# A nanobody against a LytTr domain

An asparagine in a short helix stands out at this site, where the starting nanobody's CDR3 makes two backbone hydrogen bonds to it. The target is a LytTr DNA-binding domain-containing protein from Bacteroidota. All structures and outcomes here are computed predictions, untested by experiment.

Target: MTHIRLPGYESPVLINSILWMEGEANYTRIHHVDGCVSLVTKPLNYFTSFAGLVRVHRSAIVNSVYVHRLAYTKGRWGWVYLVNGKVVAVSRTYLPLLISLFPHGPIEEAM

Starting nanobody: DVQLQASGGGSVQAGGSLRLSCVASQNVYDFLMTGWYRQVPGSQRERVALITKVVAVYAGSVEGRFTISRDNAKNSIYLQMNNLKPEDSAVYYCRAVKDNIYWGQGTQVTVSS

Predicted complex (target, then binder):
């Protein structure tokens, strides 16, 4: 699936046009690769079923295509560095999944 | 269907320069992101440089020495590599993101001391 239907859009939206998303109560704020920001009336969990959209935090999903660095401490905290310079926290629950998602890809070493 | 063709690799002495080119079968501004990756045998493919409509990003090991750019008139993505070092020796791949992820074939860069 390369597209997703969103409230308020006449046409399906390319999944890869989405850089990352943050949850705000019953809304999701979608940050696009081109710098545009959209607010949609869907909870963040709605988006977890789409390939490439990876939950990294209770309030954040990133598009794995745009991750250029993953950093983490031995303790349990991590950070995803997106191509636009945004840094998104990775919670303990999701960190092992993110490490596993980049076995051969463009992953940068944890500090 | 997107096709990418990388070229411009070769052998050069340390301190030298090379320019890699990646010609796309479509307008390069239709891509959401394009970039260059490199791979040494036995290692994972690593990110070198990425470019979107709003930003260019570099690996720390190449920052200040490499420059990624796009030329829409020629449907091309470039990597200008200056002050090359032996550790820059690798096969270089271009990559484009649109509906899917597309890869070019590799071009070999060899830097001798």

Numbering runs sequentially along each chain, not by an antibody scheme. Each candidate edits the best nanobody so far, called the parent, which changes only when a candidate beats it.

## The CDR2 strand and the tip of CDR3

Problem. Where is the leucine 50 to tyrosine candidate predicted to land relative to the parent?

Solution. Far below it. In CDR2, Leu50 grazes target His68 and Val83, whereas the tyrosine candidate has no reliable placement. The ring may be too bulky here.

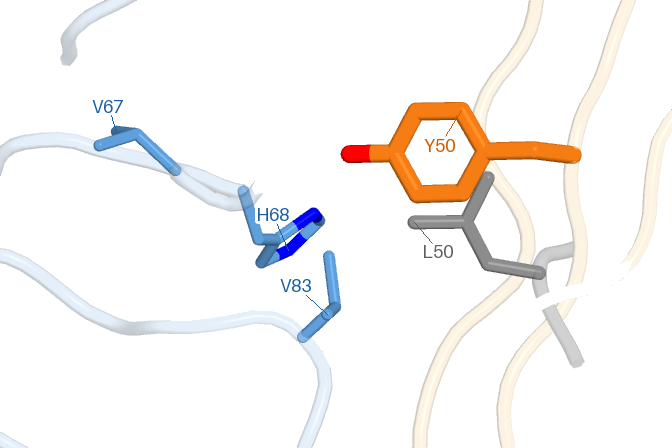
Leucine 50 to tyrosine near target Val67, His68 and Val83, with the old side chain gray, the new one orange and the target blue. In every panel, a dashed line is a polar contact in that particular model; the text follows the consensus of the predictions, so the two can differ.

Problem. With alanine 59 to valine and aspartate 99 to serine, where does predicted binding stand?

Solution. Behind the parent. Ala59 in CDR2 has no lasting contact, while Asp99 in CDR3 rests on target Thr2 and hydrogen-bonds through its backbone to target Asn16. The candidate's placement is uncertain, and either edit could be responsible.

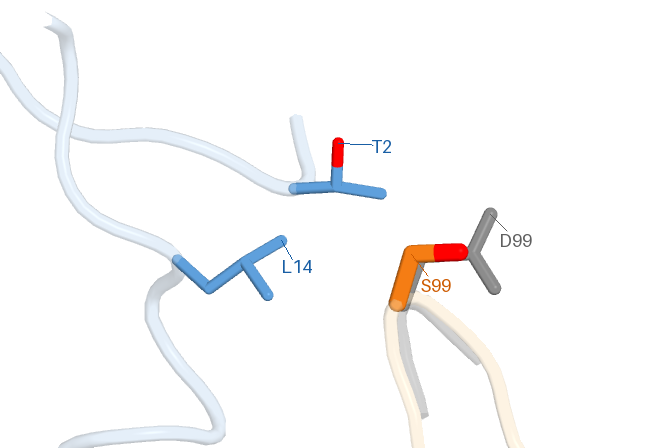
Aspartate 99 to serine near target Thr2 and Leu14.

Problem. A colleague expects aspartate 99 to glutamate to weaken binding. Does the prediction agree?

Solution. No, predicted binding is stronger, and this becomes the parent. Glu99 still rests on target Thr2, although the backbone bond to target Asn16 drops out. Longer reach may place the charge more comfortably, but the contacts do not explain the gain.

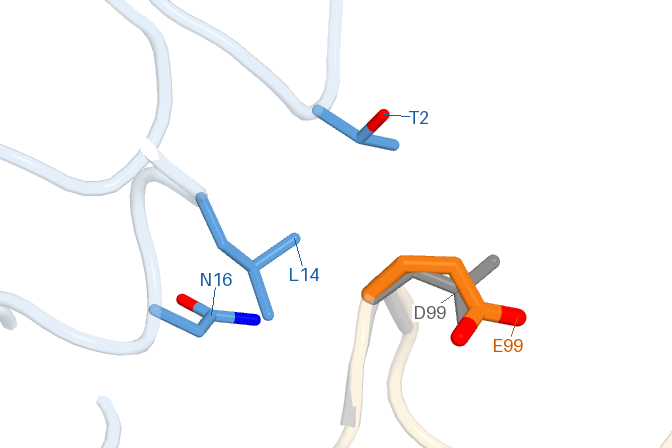
Aspartate 99 to glutamate near target Thr2, Leu14 and Asn16.

## Around target Val83 and the neighboring helices

Problem. Does valine 55 to proline leave predicted affinity intact?

Solution. No, it drops. Val55 in CDR2 brushes target Val83 and Asn84. Proline loses that touch, and binder Val54 meets target Asn84 instead, suggesting that the rigid ring reshapes the loop.

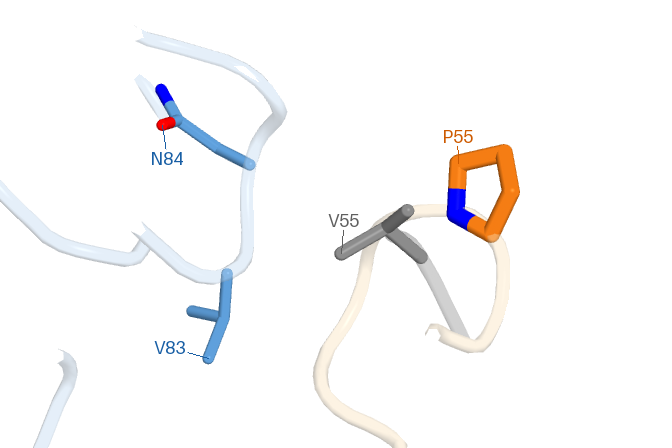
Valine 55 to proline near target Val83 and Asn84.

Problem. Where is the threonine 52 to isoleucine candidate predicted to land?

Solution. On par, so the parent stays. Thr52 in CDR2 only grazes target Val83, while isoleucine settles against it and target Asn84. Binder Arg47 gains a hydrogen bond to the target's Val83 backbone, and binder Lys53 reaches target Val33 and Asp34. The extra contact brings no clear benefit.

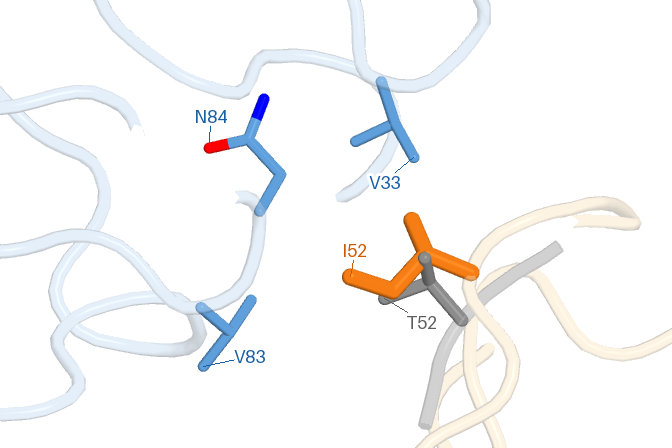
Threonine 52 to isoleucine near target Val33, Val83 and Asn84.

Problem. Where do leucine 32 to lysine, leucine 50 to phenylalanine and valine 55 to leucine leave predicted binding?

Solution. Far behind the parent, with no dependable pose. The candidate puts a charge where Leu32 of CDR1 lies against target Asn16 and Ser17, and enlarges two side chains that skim target Val83. A ring at 50 is again suspect, but is not isolated.

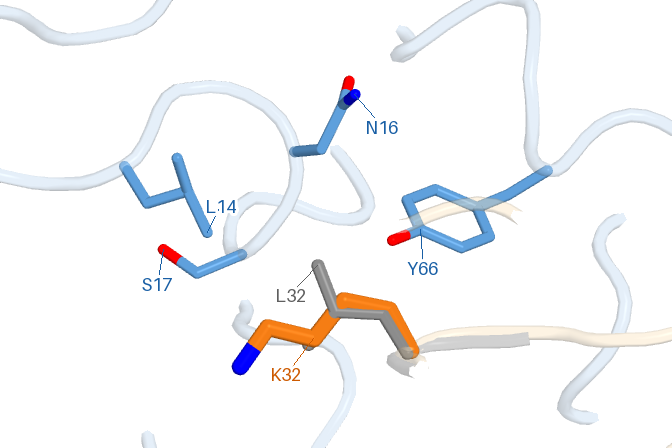
Leucine 32 to lysine, overlaid on the earlier pose, near target Leu14, Asn16, Ser17 and Tyr66.

Problem. Is a colleague right to expect poorer binding from methionine 33 to tryptophan, valine 57 to serine and arginine 95 to isoleucine?

Solution. Yes, predicted binding is far poorer, and placement is unreliable. In the parent, Met33 of CDR1 meets target Tyr66 and Val83, Val57 of CDR2 meets target His68 and Val83, and Arg95 of CDR3 brushes target Val65. Crowding, lost nonpolar contact or lost charge could each contribute.

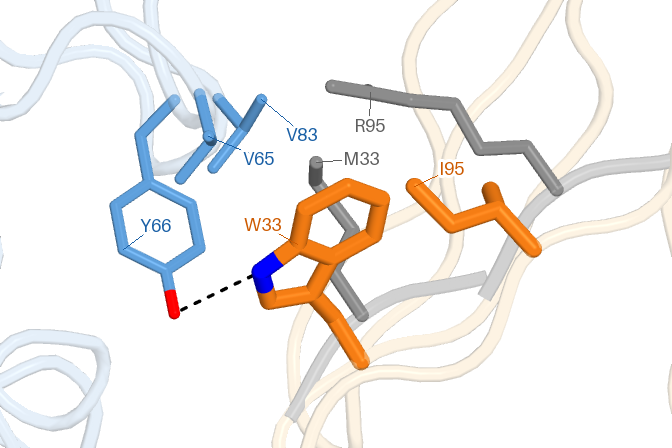
Methionine 33 to tryptophan and arginine 95 to isoleucine near target Val65, Tyr66 and Val83.

Problem. Does threonine 52 to alanine preserve predicted affinity?

Solution. No, it falls sharply. Alanine loses threonine's light touch on target Val83. That seems little for so large a drop, so a branched side chain may also support the loop's shape.

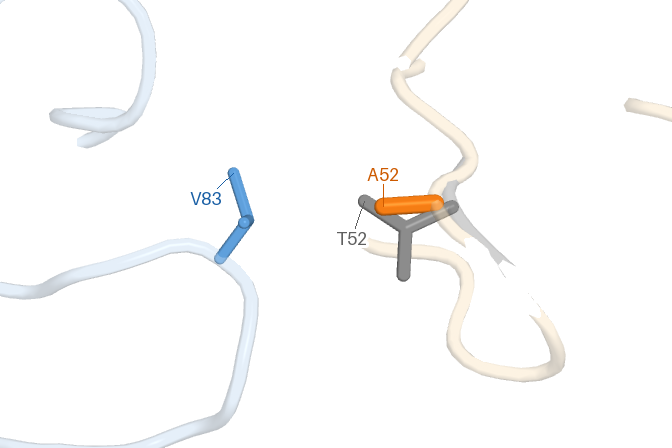
Threonine 52 to alanine near target Val83.

Problem. Where is a candidate with leucine 32 to threonine, methionine 33 to tyrosine and lysine 98 to serine predicted to land?

Solution. Far below the parent, without a trustworthy pose. The CDR1 edits replace nonpolar side chains lying against target Asn16, Ser17, Tyr66 and Val83. Lys98 in CDR3 bonds to target Asn16 through its backbone, which serine could do in principle. CDR1 is therefore a plausible, unproven culprit.

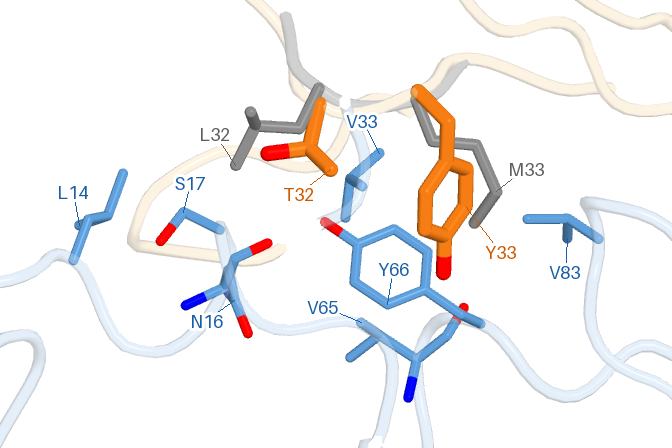
Leucine 32 to threonine and methionine 33 to tyrosine, overlaid on the earlier pose, near target Asn16, Ser17, Tyr66 and Val83.

## CDR3 and the flanking loops

Problem. Where does predicted binding stand after tyrosine 29 to serine, glutamate 99 to aspartate and asparagine 100 to aspartate?

Solution. Behind the parent. Position 29 in CDR1 stays clear of the target. Asp99 only skims target Thr2, Leu14 and Asn16, and position 100 loses its faint touch on Thr2. This fits the earlier preference for glutamate, though the other edits may matter.

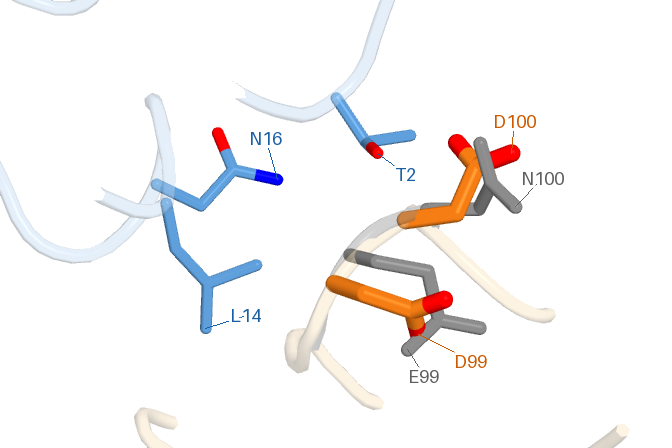
Glutamate 99 to aspartate and asparagine 100 to aspartate near target Thr2, Leu14 and Asn16.

Problem. A colleague expects threonine 34 to methionine, threonine 52 to isoleucine and isoleucine 101 to aspartate to weaken binding. Is that the prediction?

Solution. No, predicted binding is stronger, and all three edits carry forward. Position 34 in CDR1 has no steady contact either way, Ile52 again meets target Val83 and Asn84, and position 101 in CDR3 stays against target Val65. Framework Gln44 and Arg47 gain hydrogen bonds to the target backbone at His104 and Val83, respectively. Ile52 alone was neutral, so the gain probably needs at least one other edit.

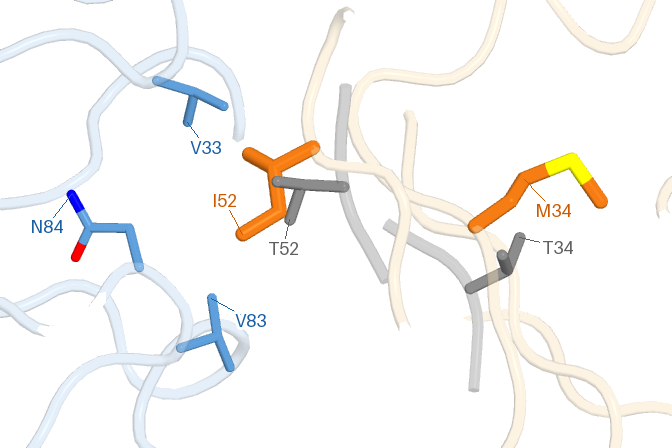
Threonine 52 to isoleucine and threonine 34 to methionine, with target Val33, Val83 and Asn84.

Problem. Does asparagine 100 to phenylalanine leave predicted affinity intact?

Solution. Yes, it is about level, and the parent stays. Asn100 brushes target Thr2 and Asn16, while the ring leans on Thr2. This spot seems to have room for bulk without rewarding it.

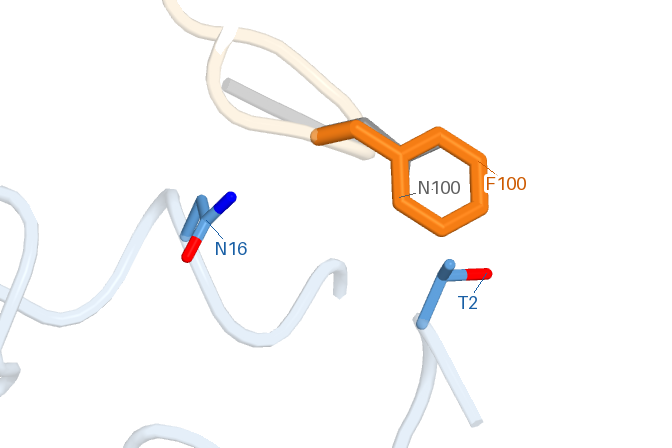
Asparagine 100 to phenylalanine near target Thr2 and Asn16.

Problem. Where do leucine 32 to tyrosine, isoleucine 52 to tryptophan and asparagine 100 to arginine land in the prediction?

Solution. Far below the parent. Tyr32 spreads from target Asn16 onto Ser17, Val33 and Tyr66, Trp52 adds target Val33, and Arg100 just brushes target Asn16. The binder loses its bonds to the target backbone at His104 and Val83, though Arg47 finds that of target Val67. The rings may be levering the binder out of position.

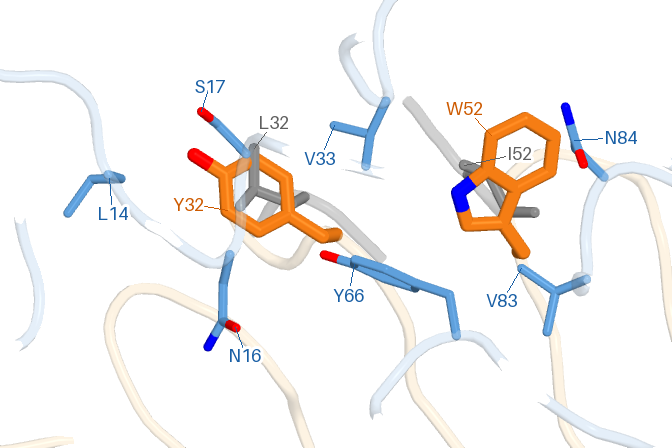
Leucine 32 to tyrosine and isoleucine 52 to tryptophan near target Asn16, Val33, Tyr66, Val83 and Asn84.

Problem. Where does aspartate 101 to glutamate stand in predicted binding?

Solution. Level with the parent, which stays. Contact with target Val65 loosens, but the charge is unchanged, and the exact length appears unimportant.

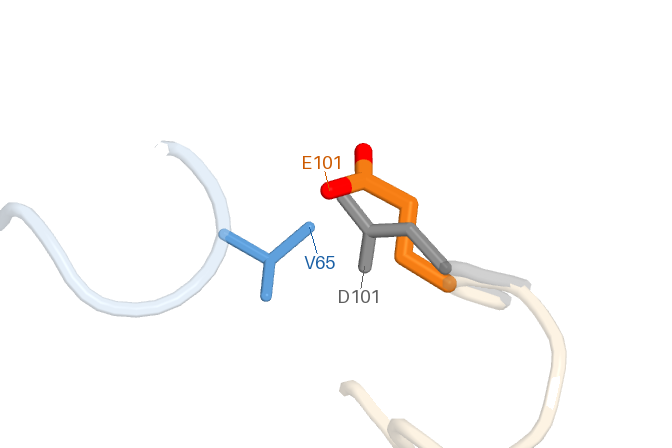
Aspartate 101 to glutamate near target Val65.

## The target's Val83–Asn84 loop and N-terminus

Problem. Is a colleague right to expect poorer binding from isoleucine 52 to valine with asparagine 100 to aspartate?

Solution. Yes, according to the prediction. The shorter Val52 keeps target Val83 but loses Asn84, and binder Arg47 loses its bond to the Val83 backbone. Asp100 keeps the same faint contacts, though its charge could also cost something.

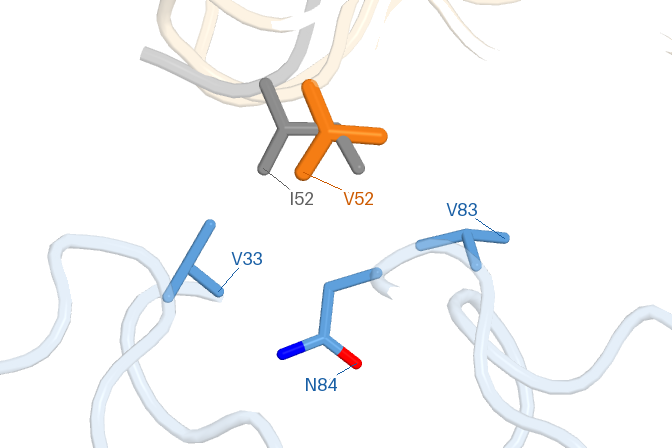
Isoleucine 52 to valine near target Val33, Val83 and Asn84.

Problem. Do leucine 50 to asparagine and alanine 56 to isoleucine leave predicted affinity unchanged?

Solution. No, it increases, and both edits carry forward. Position 50 stays against target Val83, and position 56 in CDR2 makes no lasting contact. Binder Arg47 gains a hydrogen bond to target His68, binder Val57 reaches target Asn84, and binder Val97 meets target Val65. The pair may let the binder seat more closely, but neither edit can be credited alone.

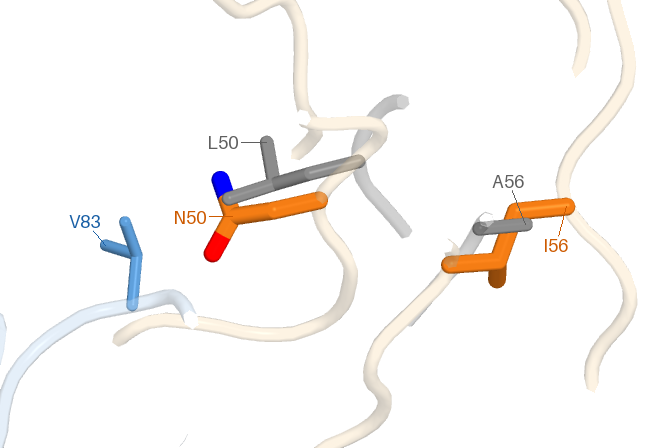
Leucine 50 to asparagine and alanine 56 to isoleucine, with target Val83.

Problem. Where are asparagine 50 to leucine, isoleucine 52 to threonine and asparagine 100 to aspartate predicted to land?

Solution. Below the parent. Leu50 still meets target Val83, but Thr52 leaves target Val83 and Asn84 for Val33, and Asp100 merely brushes target Asn16. Binder Lys53, Val57 and Val97 lose target Asp34, Asn84 and Val65, respectively, suggesting a looser fit.

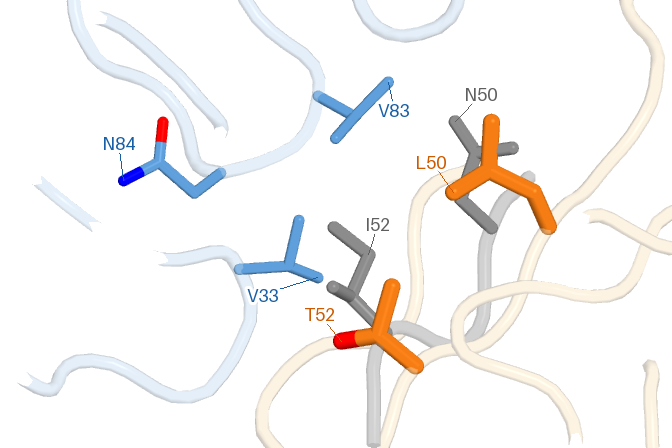
Isoleucine 52 to threonine and asparagine 50 to leucine near target Val33, Val83 and Asn84.

Problem. Where does predicted binding stand with glutamate 99 to tyrosine and asparagine 100 to histidine?

Solution. Behind the parent. In this parent, Glu99 rests on target Thr2 and Leu14, with a backbone bond to Asn16. Tyrosine keeps all this and adds target His3, while position 100 remains peripheral. However, binder Arg47, Lys53 and Val57 lose contacts with target Val83, Asp34 and Asn84, so a local gain may disturb the wider fit.

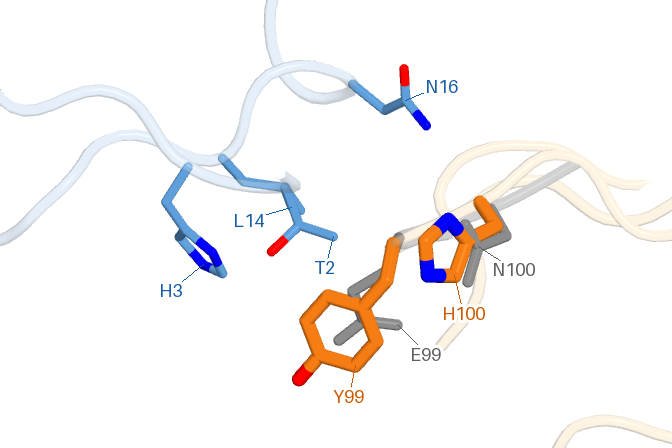
Glutamate 99 to tyrosine and asparagine 100 to histidine near target Thr2, His3, Leu14 and Asn16.

## What the target wants

The best design carries Met34, Asn50, Ile52, Ile56, Glu99 and Asp101. It has a confidently modelled interface and is predicted to bind far better than the start.

Final nanobody: DVQLQASGGGSVQAGGSLRLSCVASQNVYDFLMMGWYRQVPGSQRERVANIIKVVIVYAGSVEGRFTISRDNAKNSIYLQMNNLKPEDSAVYYCRAVKENDYWGQGTQVTVSS

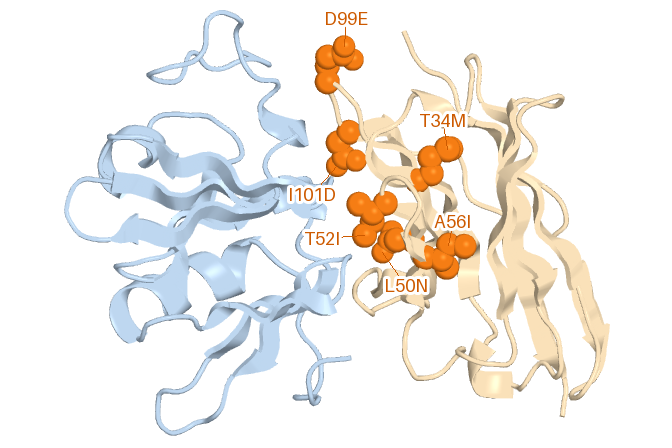
The final complex, with the target pale blue, the binder pale orange and the changed side chains as orange spheres.

The predictions favor compact CDR2 side chains around target Val83 and Asn84: isoleucine at 52, valine at 55 and 57, and asparagine at 50 paired with isoleucine at 56. In CDR1, they favor keeping nonpolar Leu32 and Met33 against target Asn16 and Tyr66, although both were only changed alongside other edits.

CDR3 holds target Asn16 through the backbone at 98 and 99, with glutamate preferred at 99. Binder Arg95, Val97 and Asp101 gather around target Val65, and either acid suits 101. Framework Gln44 and Arg47 add hydrogen bonds to target His104, His68 and Val83.

The predictions disfavor tyrosine at 50, alanine at 52 and proline at 55. Rings at 32, 33, 52 or 99 and aspartate at 100 appear only in losing combinations, so they also warrant caution, even when they add contacts.